A nanobody against a polyhydroxyalkanoic acid synthase

A methionine projected from a helix in the middle of the binding site on the polyhydroxyalkanoic acid synthase of Chromatiaceae, with leucines on one side and basic residues on the other. Every structure and every effect on binding described here was inferred by computation, and none was measured.

Target sequence, possibly a single domain of the enzyme: MSNIHVARPHHLGLEAARAEVERIAARVRDEYGADYHWSGDVLYFKRSGISGRIAVADDSMDLTIKLGLLLTAMQGQIEARLTRKIDEALARYEPKPPRAADG

Starting nanobody: EVQLVESGGGVVQPGRSLRLSCAASGFTSDLYADHWVRQAPGKGLEWIGNIWSGGTINYNPSLKSLVTISRDDSTNTLYLQMNSLRAEDTAIYYCARVDFRGLGILPELYWGKGTLVTVSS

Co-folded model of the target and the binder:
């Protein structure tokens, strides 16, 4: 059984991180027909060929994915793509510094 | 609409050869891999091999000496050549495409309906 595990720190805070995970999960549902649900701060997802979970905290996220047969045969490409997309998402959704106070 | 349609299955005698085809239509991506997979009666799926859009081919080591995967890009058709067929090669044979067109985080996975190969005396 092939598994991919990706853990990343972030500075989004729990609320923004959950929102980003939900945005991604909704795209996967709409594009690939995947089902997902939250249980606490952990999102579980499933579709043919892939399943997994994303645990979200204030300062980190932890993704675990189990691959079916076809995707296990391509695990390196899948992992590289996931890593790149996760890093892009975290960079784009990075919390901005508060505006400087008037002086 | 995207579609994968296998053909070429049927009844063949042991020791003979058979070529299966998988016609792909409606796909627009230039980055993907096509796979052959089979399922014998009462068994799980067994991966046979794949071919990338760039031409790289990978085989299940246990089947490598018995099969050849190819693709004709001008007709968008995937092939599986099987030689020296045995009764244990009786299965439904599927083609599948894993498509990395960049629309989402995960590649898209498409399956054909399958074609039955029965190897029998």
């Amino acid at each position: 059984m092939s598994n991919i595990h990706v853990a990343r720190p972030h500075h989004l805070g729990l609320e923004a991180a959950r929102a980003e995970v939900e945005r991604i999960a909704a795209r996967v549902r709409d594009e690939y027909g995947a089902d997902y649900h939250w249980s606490g701060d952990v999102l579980y997802f499933k579709r043919s060929g892939i399943s997994g979970r994303i645990a979200v905290a204030d300062d980190s996220m932890d993704l675990t994915i189990k691959l079916g047969l076809l995707l296990t045969a391509m695990q390196g490409q899948i992992e590289a793509r996931l890593t790149r997309k996760i890093d892009e998402a975290l960079a784009r959704y990075e919390p901005k510094p508060p505006r400087a106070a008037d002086g | 609409e995207v579609q994968l349609v296998e053909s070429g299955g049927g009844v063949v005698q042991p020791g003979r050869s058979l070529r299966l085809s998988c016609a792909a239509s409606g796909f627009t991506s230039d980055l993907y891999a096509d796979h052959w997979v089979r399922q014998a009666p009462g068994k799980g799926l067994e991966w046979i091999g794949n071919i990338w859009s760039g031409g790289t081919i990978n085989y299940n080591p246990s089947l490598k000496s018995l099969v050849t995967i190819s693709r004709d890009d001008s007709t968008n058709t995937l092939y599986l050549q099987m030689n020296s067929l045995r009764a244990e090669d009786t299965a439904i044979y599927y083609c599948a495409r894993v498509d990395f067109r960049g629309l989402g985080i995960l590649p898209e996975l498409y399956w054909g309906k399958g074609t039955l190969v029965t190897v029998s005396s």

Residues were numbered sequentially along each chain, without an antibody numbering scheme. In the starting model that methionine, target M74, was surrounded by binder A33, H35, W52, V98 and F100. The nanobody framework covered target L69 and L70, while CDR3 extended toward target I24, Y32, I50 and K85. Each variant was compared with its parent, the best design up to that point.

With L31D in CDR1, predicted affinity increased. The leucine had made no steady contact, whereas the aspartate formed a salt bridge with target R81, a charge pairing that probably accounted for the gain. CDR3 adjusted as well: the backbone of binder G104 and I105 released R81, and G104 bonded to target K85 instead. This variant became the parent.

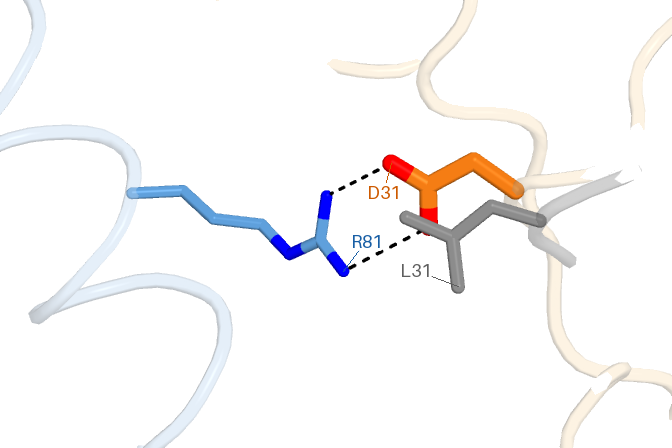
L31D is shown with the old side chain in gray, the new one in orange and target R81 in blue. Only one of the repeated predictions is pictured each time, with dashes for its possible hydrogen bonds; the text follows the consensus of the predictions, so the two can differ.

The CDR3 pair L106I/P107K was disfavored by the calculation. Binder residue 106 left target I50 for L71 and I78, while the lysine lay against target Y32 and abandoned the proline's contact with L71. The bond from binder G104 to target K85 also disappeared. A charged side chain may have suited the nonpolar patch poorly, but neither mutation was tested alone.

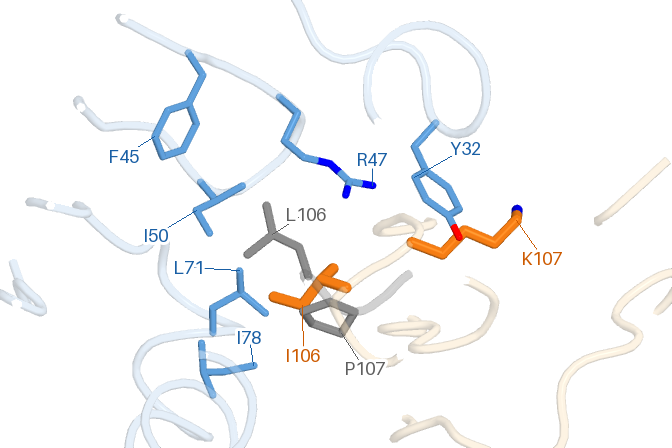
L106I/P107K is shown among target Y32, R47, I50, L71 and I78.

Computed binding went down with A96V/L106N, also in CDR3. Valine touched target L70 as alanine had, although binder V37 and L45 lost contact with target L69. The asparagine met target Y32 and hydrogen-bonded to R47, giving up the leucine's contact with I50. The new polar bond apparently did not repay the loss of nonpolar contact.

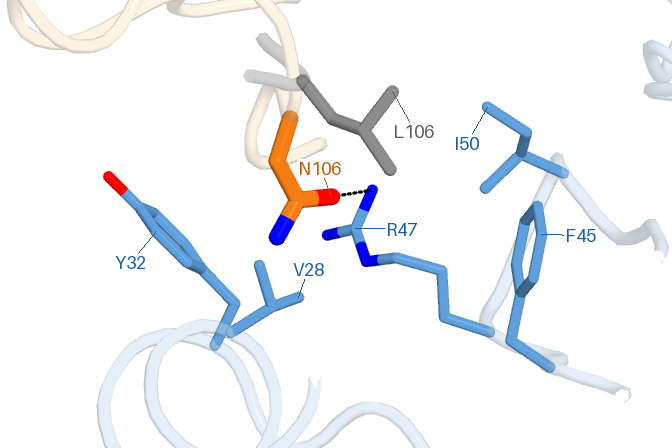
L106N appears with target V28, Y32, F45, R47 and I50.

L103F/P107L left predicted affinity about where it was. Binder residue 103 stayed at the margin, grazing target K85 instead of R27. Leucine at 107 preserved both the backbone hydrogen bond to target R47 and the contact with L71, suggesting that one aliphatic side chain could stand in for the other. The parent was retained.

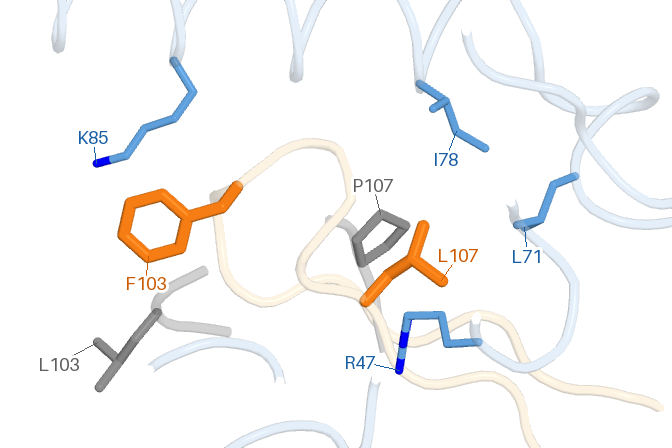
L103F/P107L is drawn with target R47, L71, I78 and K85.

W52L/F100P, spanning CDR2 and CDR3, made little difference to computed binding. The tryptophan had rested on target M74 and Q77, whereas leucine only brushed A73. Proline kept the phenylalanine's contacts with target M74 and I78 and exchanged R81 for Q77. Binder D31 lost its salt bridge, but binder H35 gained a hydrogen bond to the backbone of target L70. The changes may have cancelled, and neither mutation was kept.

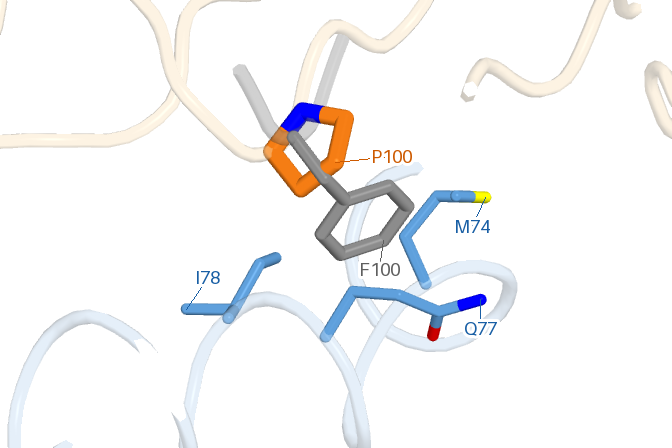
F100P is shown near target M74, Q77 and I78, with the parent laid onto the variant's pose.

The variant P107F/L109E was predicted to bind more tightly. Phenylalanine retained the backbone bond to target R47 and the contact with L71, and also reached I50 on a strand. Glutamate stayed against target L70 but lost the leucine's contact with L71. Elsewhere, binder L106 moved from target I50 to V28, and binder G104 bonded to target R81 again. The ring plausibly filled the space between strand and helix better, though the gain belonged to the pair. Both mutations were carried forward.

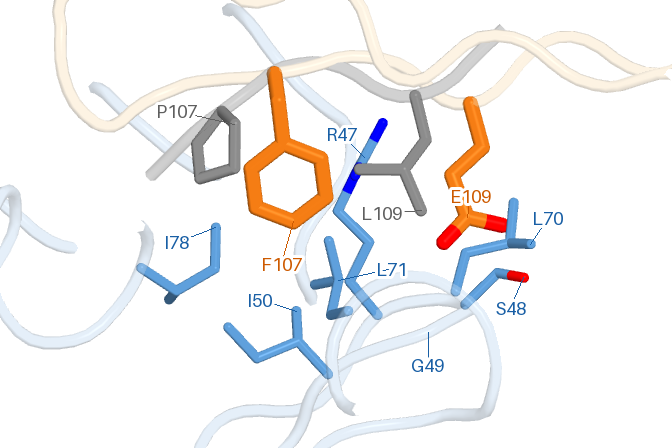
P107F/L109E appears with target R47, S48, I50, L70, L71 and I78.

With A33M/V98L, in CDR1 and CDR3, the modelled interface deteriorated sharply. In the parent, the alanine had just reached target M74, and the valine had nestled among target L70, L71 and M74. The variant could not be placed reliably, so its contacts were unknown. Enlarging both side chains beside the same methionine may have crowded the center of the interface.

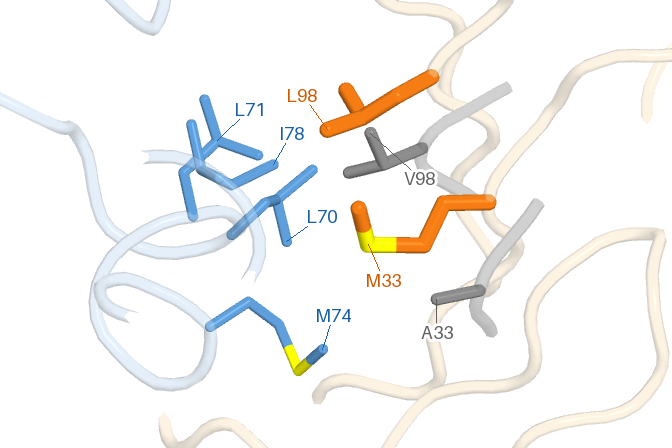
A33M/V98L is shown with target L70, L71, M74 and I78.

L103D alone left computed binding essentially unchanged. The leucine had leaned on target Y32, while the aspartate only skimmed target R84 and K85. Such indifference to a new charge suggested that this CDR3 side chain contributed little, and the parent stayed as it was.

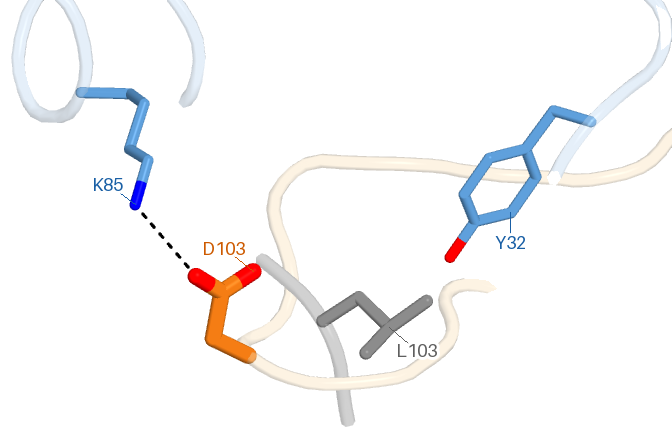
L103D is drawn with target Y32 and K85.

Predicted affinity decreased with G104R/F107Y. Arginine replaced the glycine's backbone bond to target R81 with contacts to target E31 and Y32, including a hydrogen bond to the E31 backbone. Tyrosine still touched target L71 but lost I50 and the backbone bond to R47. The loop may have needed glycine's flexibility, or the added hydroxyl may have been unwelcome on a nonpolar surface.

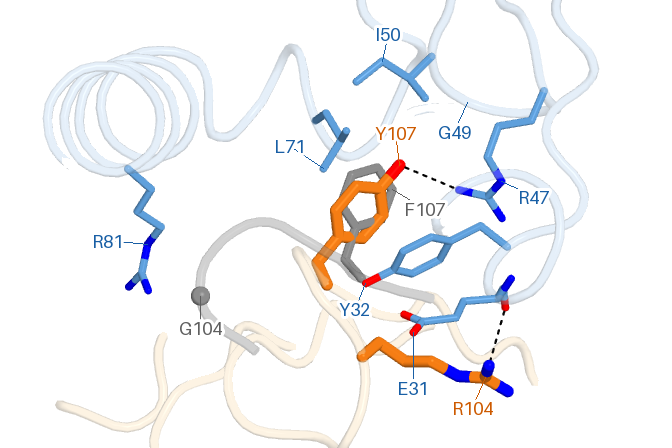
G104R/F107Y appears among target E31, Y32, R47, I50, L71 and R81.

With R101F/I105W in CDR3, the modelled interface improved. Phenylalanine lay against target Y32, as arginine had. The isoleucine had touched target R81, L82 and K85, whereas tryptophan kept K85 and reached across to I24 and V28 on another helix. Its broad ring seemed well suited to spanning that largely hydrophobic gap, although this comparison did not separate the mutations. The double mutant became the parent.

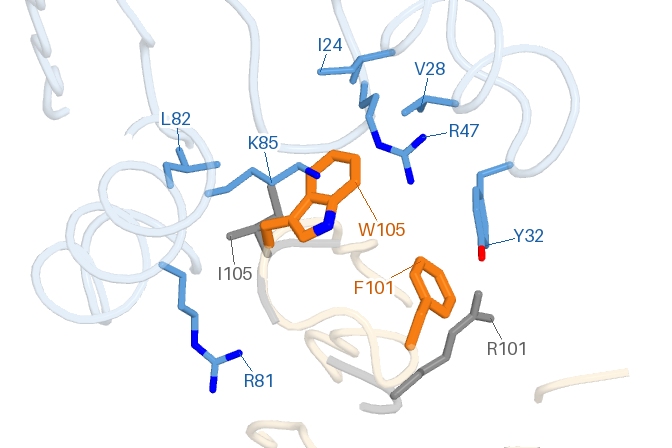
R101F/I105W is shown with target I24, V28, Y32, R81, L82 and K85.

F101V was neither favored nor disfavored by the calculation. Valine maintained the contact with target Y32, which lost binder L103 as a partner but gained a hydrogen bond to the backbone of binder G102. An aromatic ring therefore appeared dispensable at 101, though the parent kept its phenylalanine.

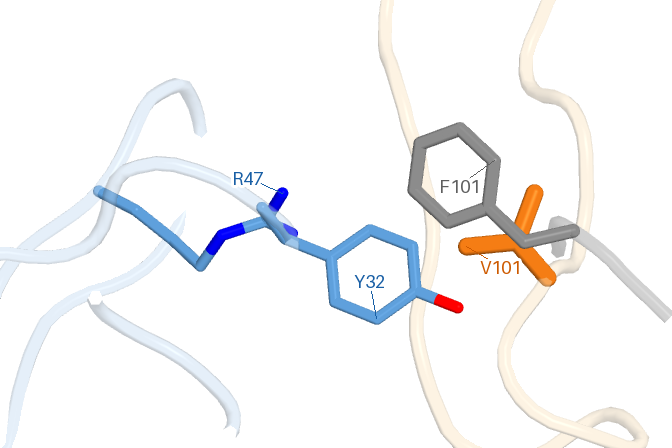
F101V is drawn beside target Y32 and R47.

L103D/W105I was predicted to bind more weakly. The aspartate formed a salt bridge with target K85, while isoleucine settled against target R81 and K85 and left I24 and V28 uncovered. Because L103D alone had been neutral in an earlier parent, removal of the tryptophan was the likelier cause.

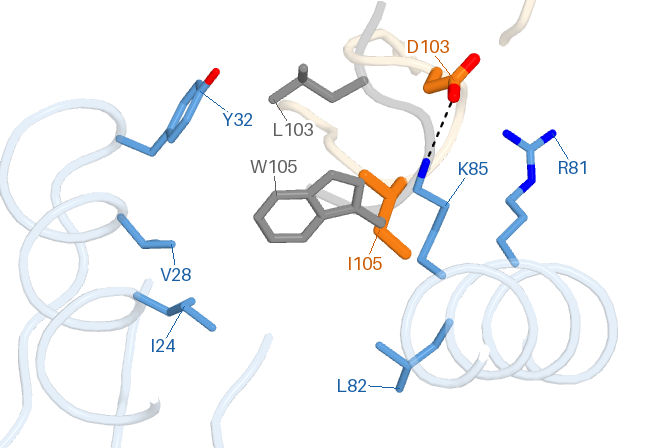
L103D/W105I appears with target I24, V28, Y32, R81 and K85.

For W105S/L106W, computed binding went down. Serine retained only the contact with target K85, and the new tryptophan touched the same target V28 and Y32 that leucine had. The backbone bond from binder G104 to target R81 was lost. A large ring one position along apparently could not replace the one that had reached target I24.

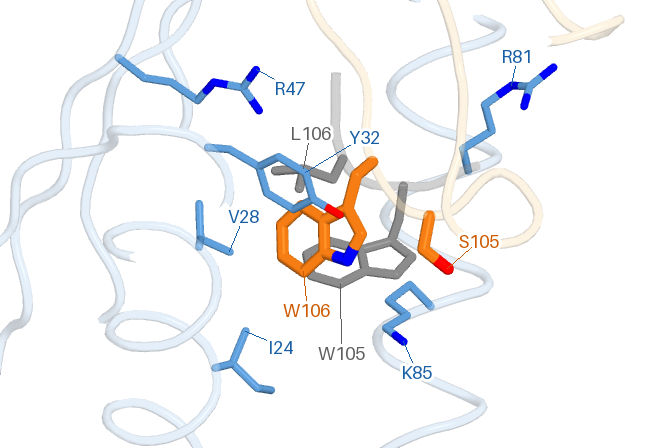
W105S/L106W is shown among target I24, V28, Y32, R81 and K85.

A33Y/F100Q was strongly disfavored by the calculation. Tyrosine contacted target M74 and hydrogen-bonded to Q77, while binder W52 lost its hold on both. Glutamine hydrogen-bonded to target R81 but no longer covered M74 and I78 as phenylalanine had. Displacement of W52 and loss of nonpolar cover at 100 could each have outweighed the new hydrogen bonds.

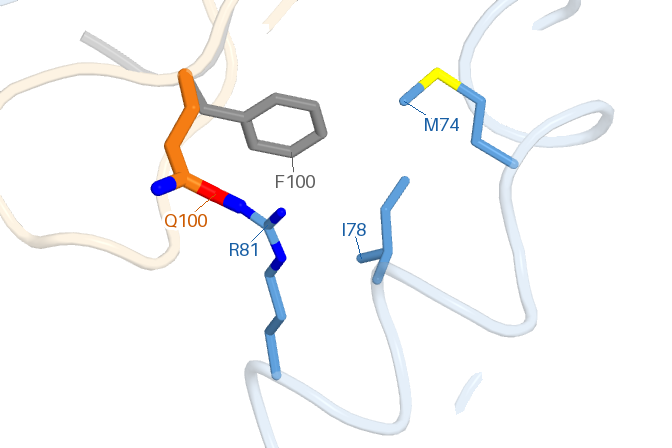
F100Q is drawn with target M74, I78 and R81.

With F101I, predicted affinity decreased steeply. Isoleucine still touched target Y32, but binder L103 no longer did, and the backbone bonds from binder G104 to target R81 and from binder F107 to target R47 were gone. Binder W105 gained a contact with target I86. The loop seemed to have been disturbed, although the contacts did not explain why isoleucine should do this when the similar valine had been tolerated.

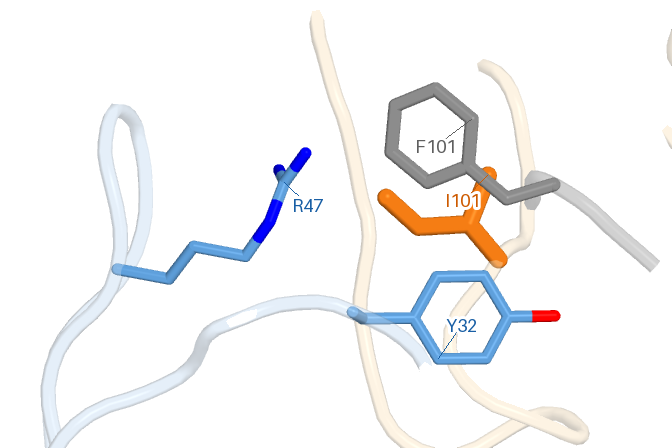
F101I appears beside target Y32 and R47, with the parent laid onto the variant's pose.

The variant L106T/E109D was predicted to bind far more weakly. Leucine had lain against target V28 and Y32, and glutamate against target S48 and L70. Their replacements scarcely reached V28 and L70, respectively. The nanobody shifted on the target, and binder G104 lost its bond to target R81. Both new side chains were shorter, so either may have deprived the loop of support.

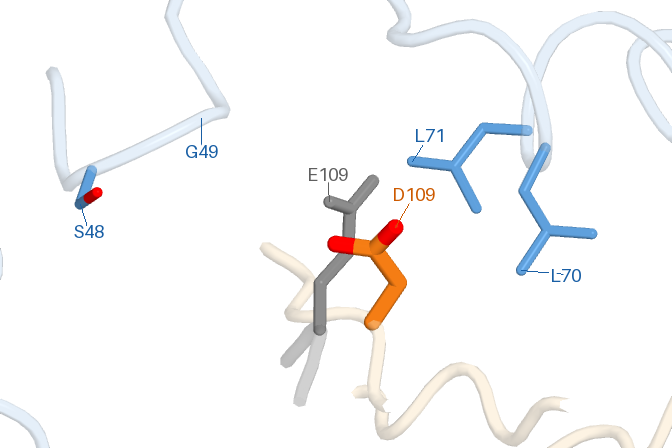
E109D is shown with target S48, G49, L70 and L71.

Computed binding went down sharply with A96I/F100D. The parent's alanine had touched target L70, and its phenylalanine had covered target M74, I78 and R81. No dependable arrangement emerged for the variant. A carboxylate would be costly to bury against methionine and isoleucine, but added bulk at binder position 96 could also have contributed.

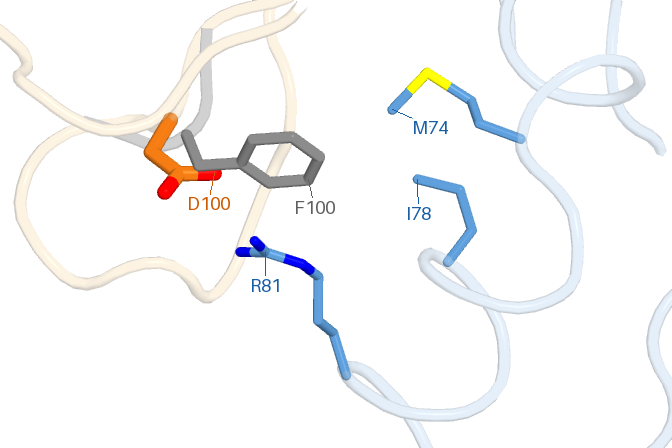
F100D is drawn near target M74, I78 and R81, with the variant laid onto the parent's pose.

With D31F/F107V, the modelled interface deteriorated severely. The mutations removed the carboxylate that had paired with target R81 and the ring that had spanned target I50, L71 and I78. The variant's position was too uncertain to assign new contacts, but losing an electrostatic anchor together with a hydrophobic one offered a plausible explanation.

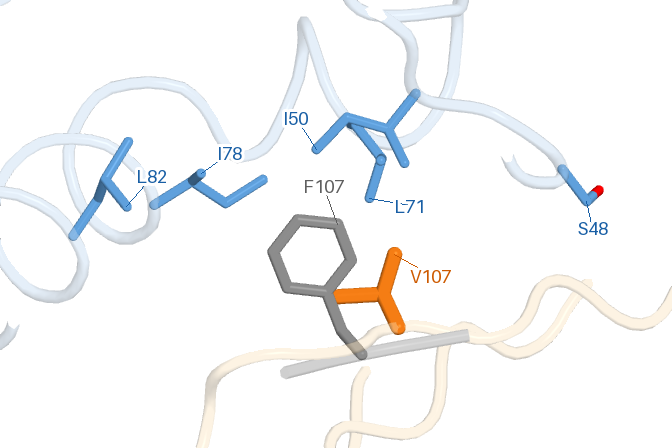
F107V appears with target S48, I50, L71, I78 and L82.

The best design overall carried L31D/R101F/I105W/P107F/L109E. It was predicted to bind far more tightly than the starting nanobody, and its interface was modelled with confidence.

Final nanobody: EVQLVESGGGVVQPGRSLRLSCAASGFTSDDYADHWVRQAPGKGLEWIGNIWSGGTINYNPSLKSLVTISRDDSTNTLYLQMNSLRAEDTAIYYCARVDFFGLGWLFEEYWGKGTLVTVSS

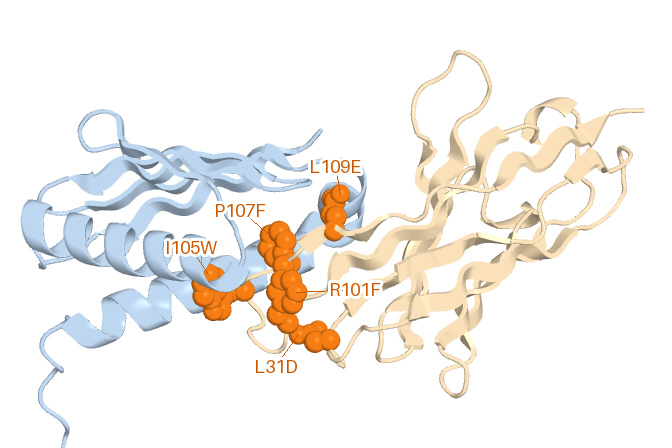
The whole final complex is shown with the target in pale blue, the binder in pale orange and the side chains that differ from the start as orange spheres.

The predictions favored a binder that covered this target's hydrophobic face and met its basic residues at the rim. Binder V37, L45, W47 and W111 covered target L69 and L70, while binder A33, H35, W52, V98 and F100 enclosed target M74. In CDR3, the preferred design placed tryptophan at 105 against target I24 and V28, leucine at 106 against target V28 and Y32, and phenylalanine at 107 across target I50, L71 and I78. Binder D31 and E108 formed salt bridges with target R81 and R47, the same arginines that bonded to the binder backbone at G104 and F107. Binder E109 reached target S48 and L70. The evidence was clearest for aspartate at 31, followed by tryptophan at 105.

The predictions argued against enlarging binder positions 33, 96 and 98, placing polar side chains at 100, replacing G104 or L106, shortening E109, or putting lysine, tyrosine or valine at 107, although each of these cautions rested on paired mutations. Binder position 103 tolerated varied chemistry, whereas 101 accepted phenylalanine or valine but not isoleucine. New hydrogen bonds and salt bridges generally brought no predicted gain when they came at the expense of hydrophobic contact.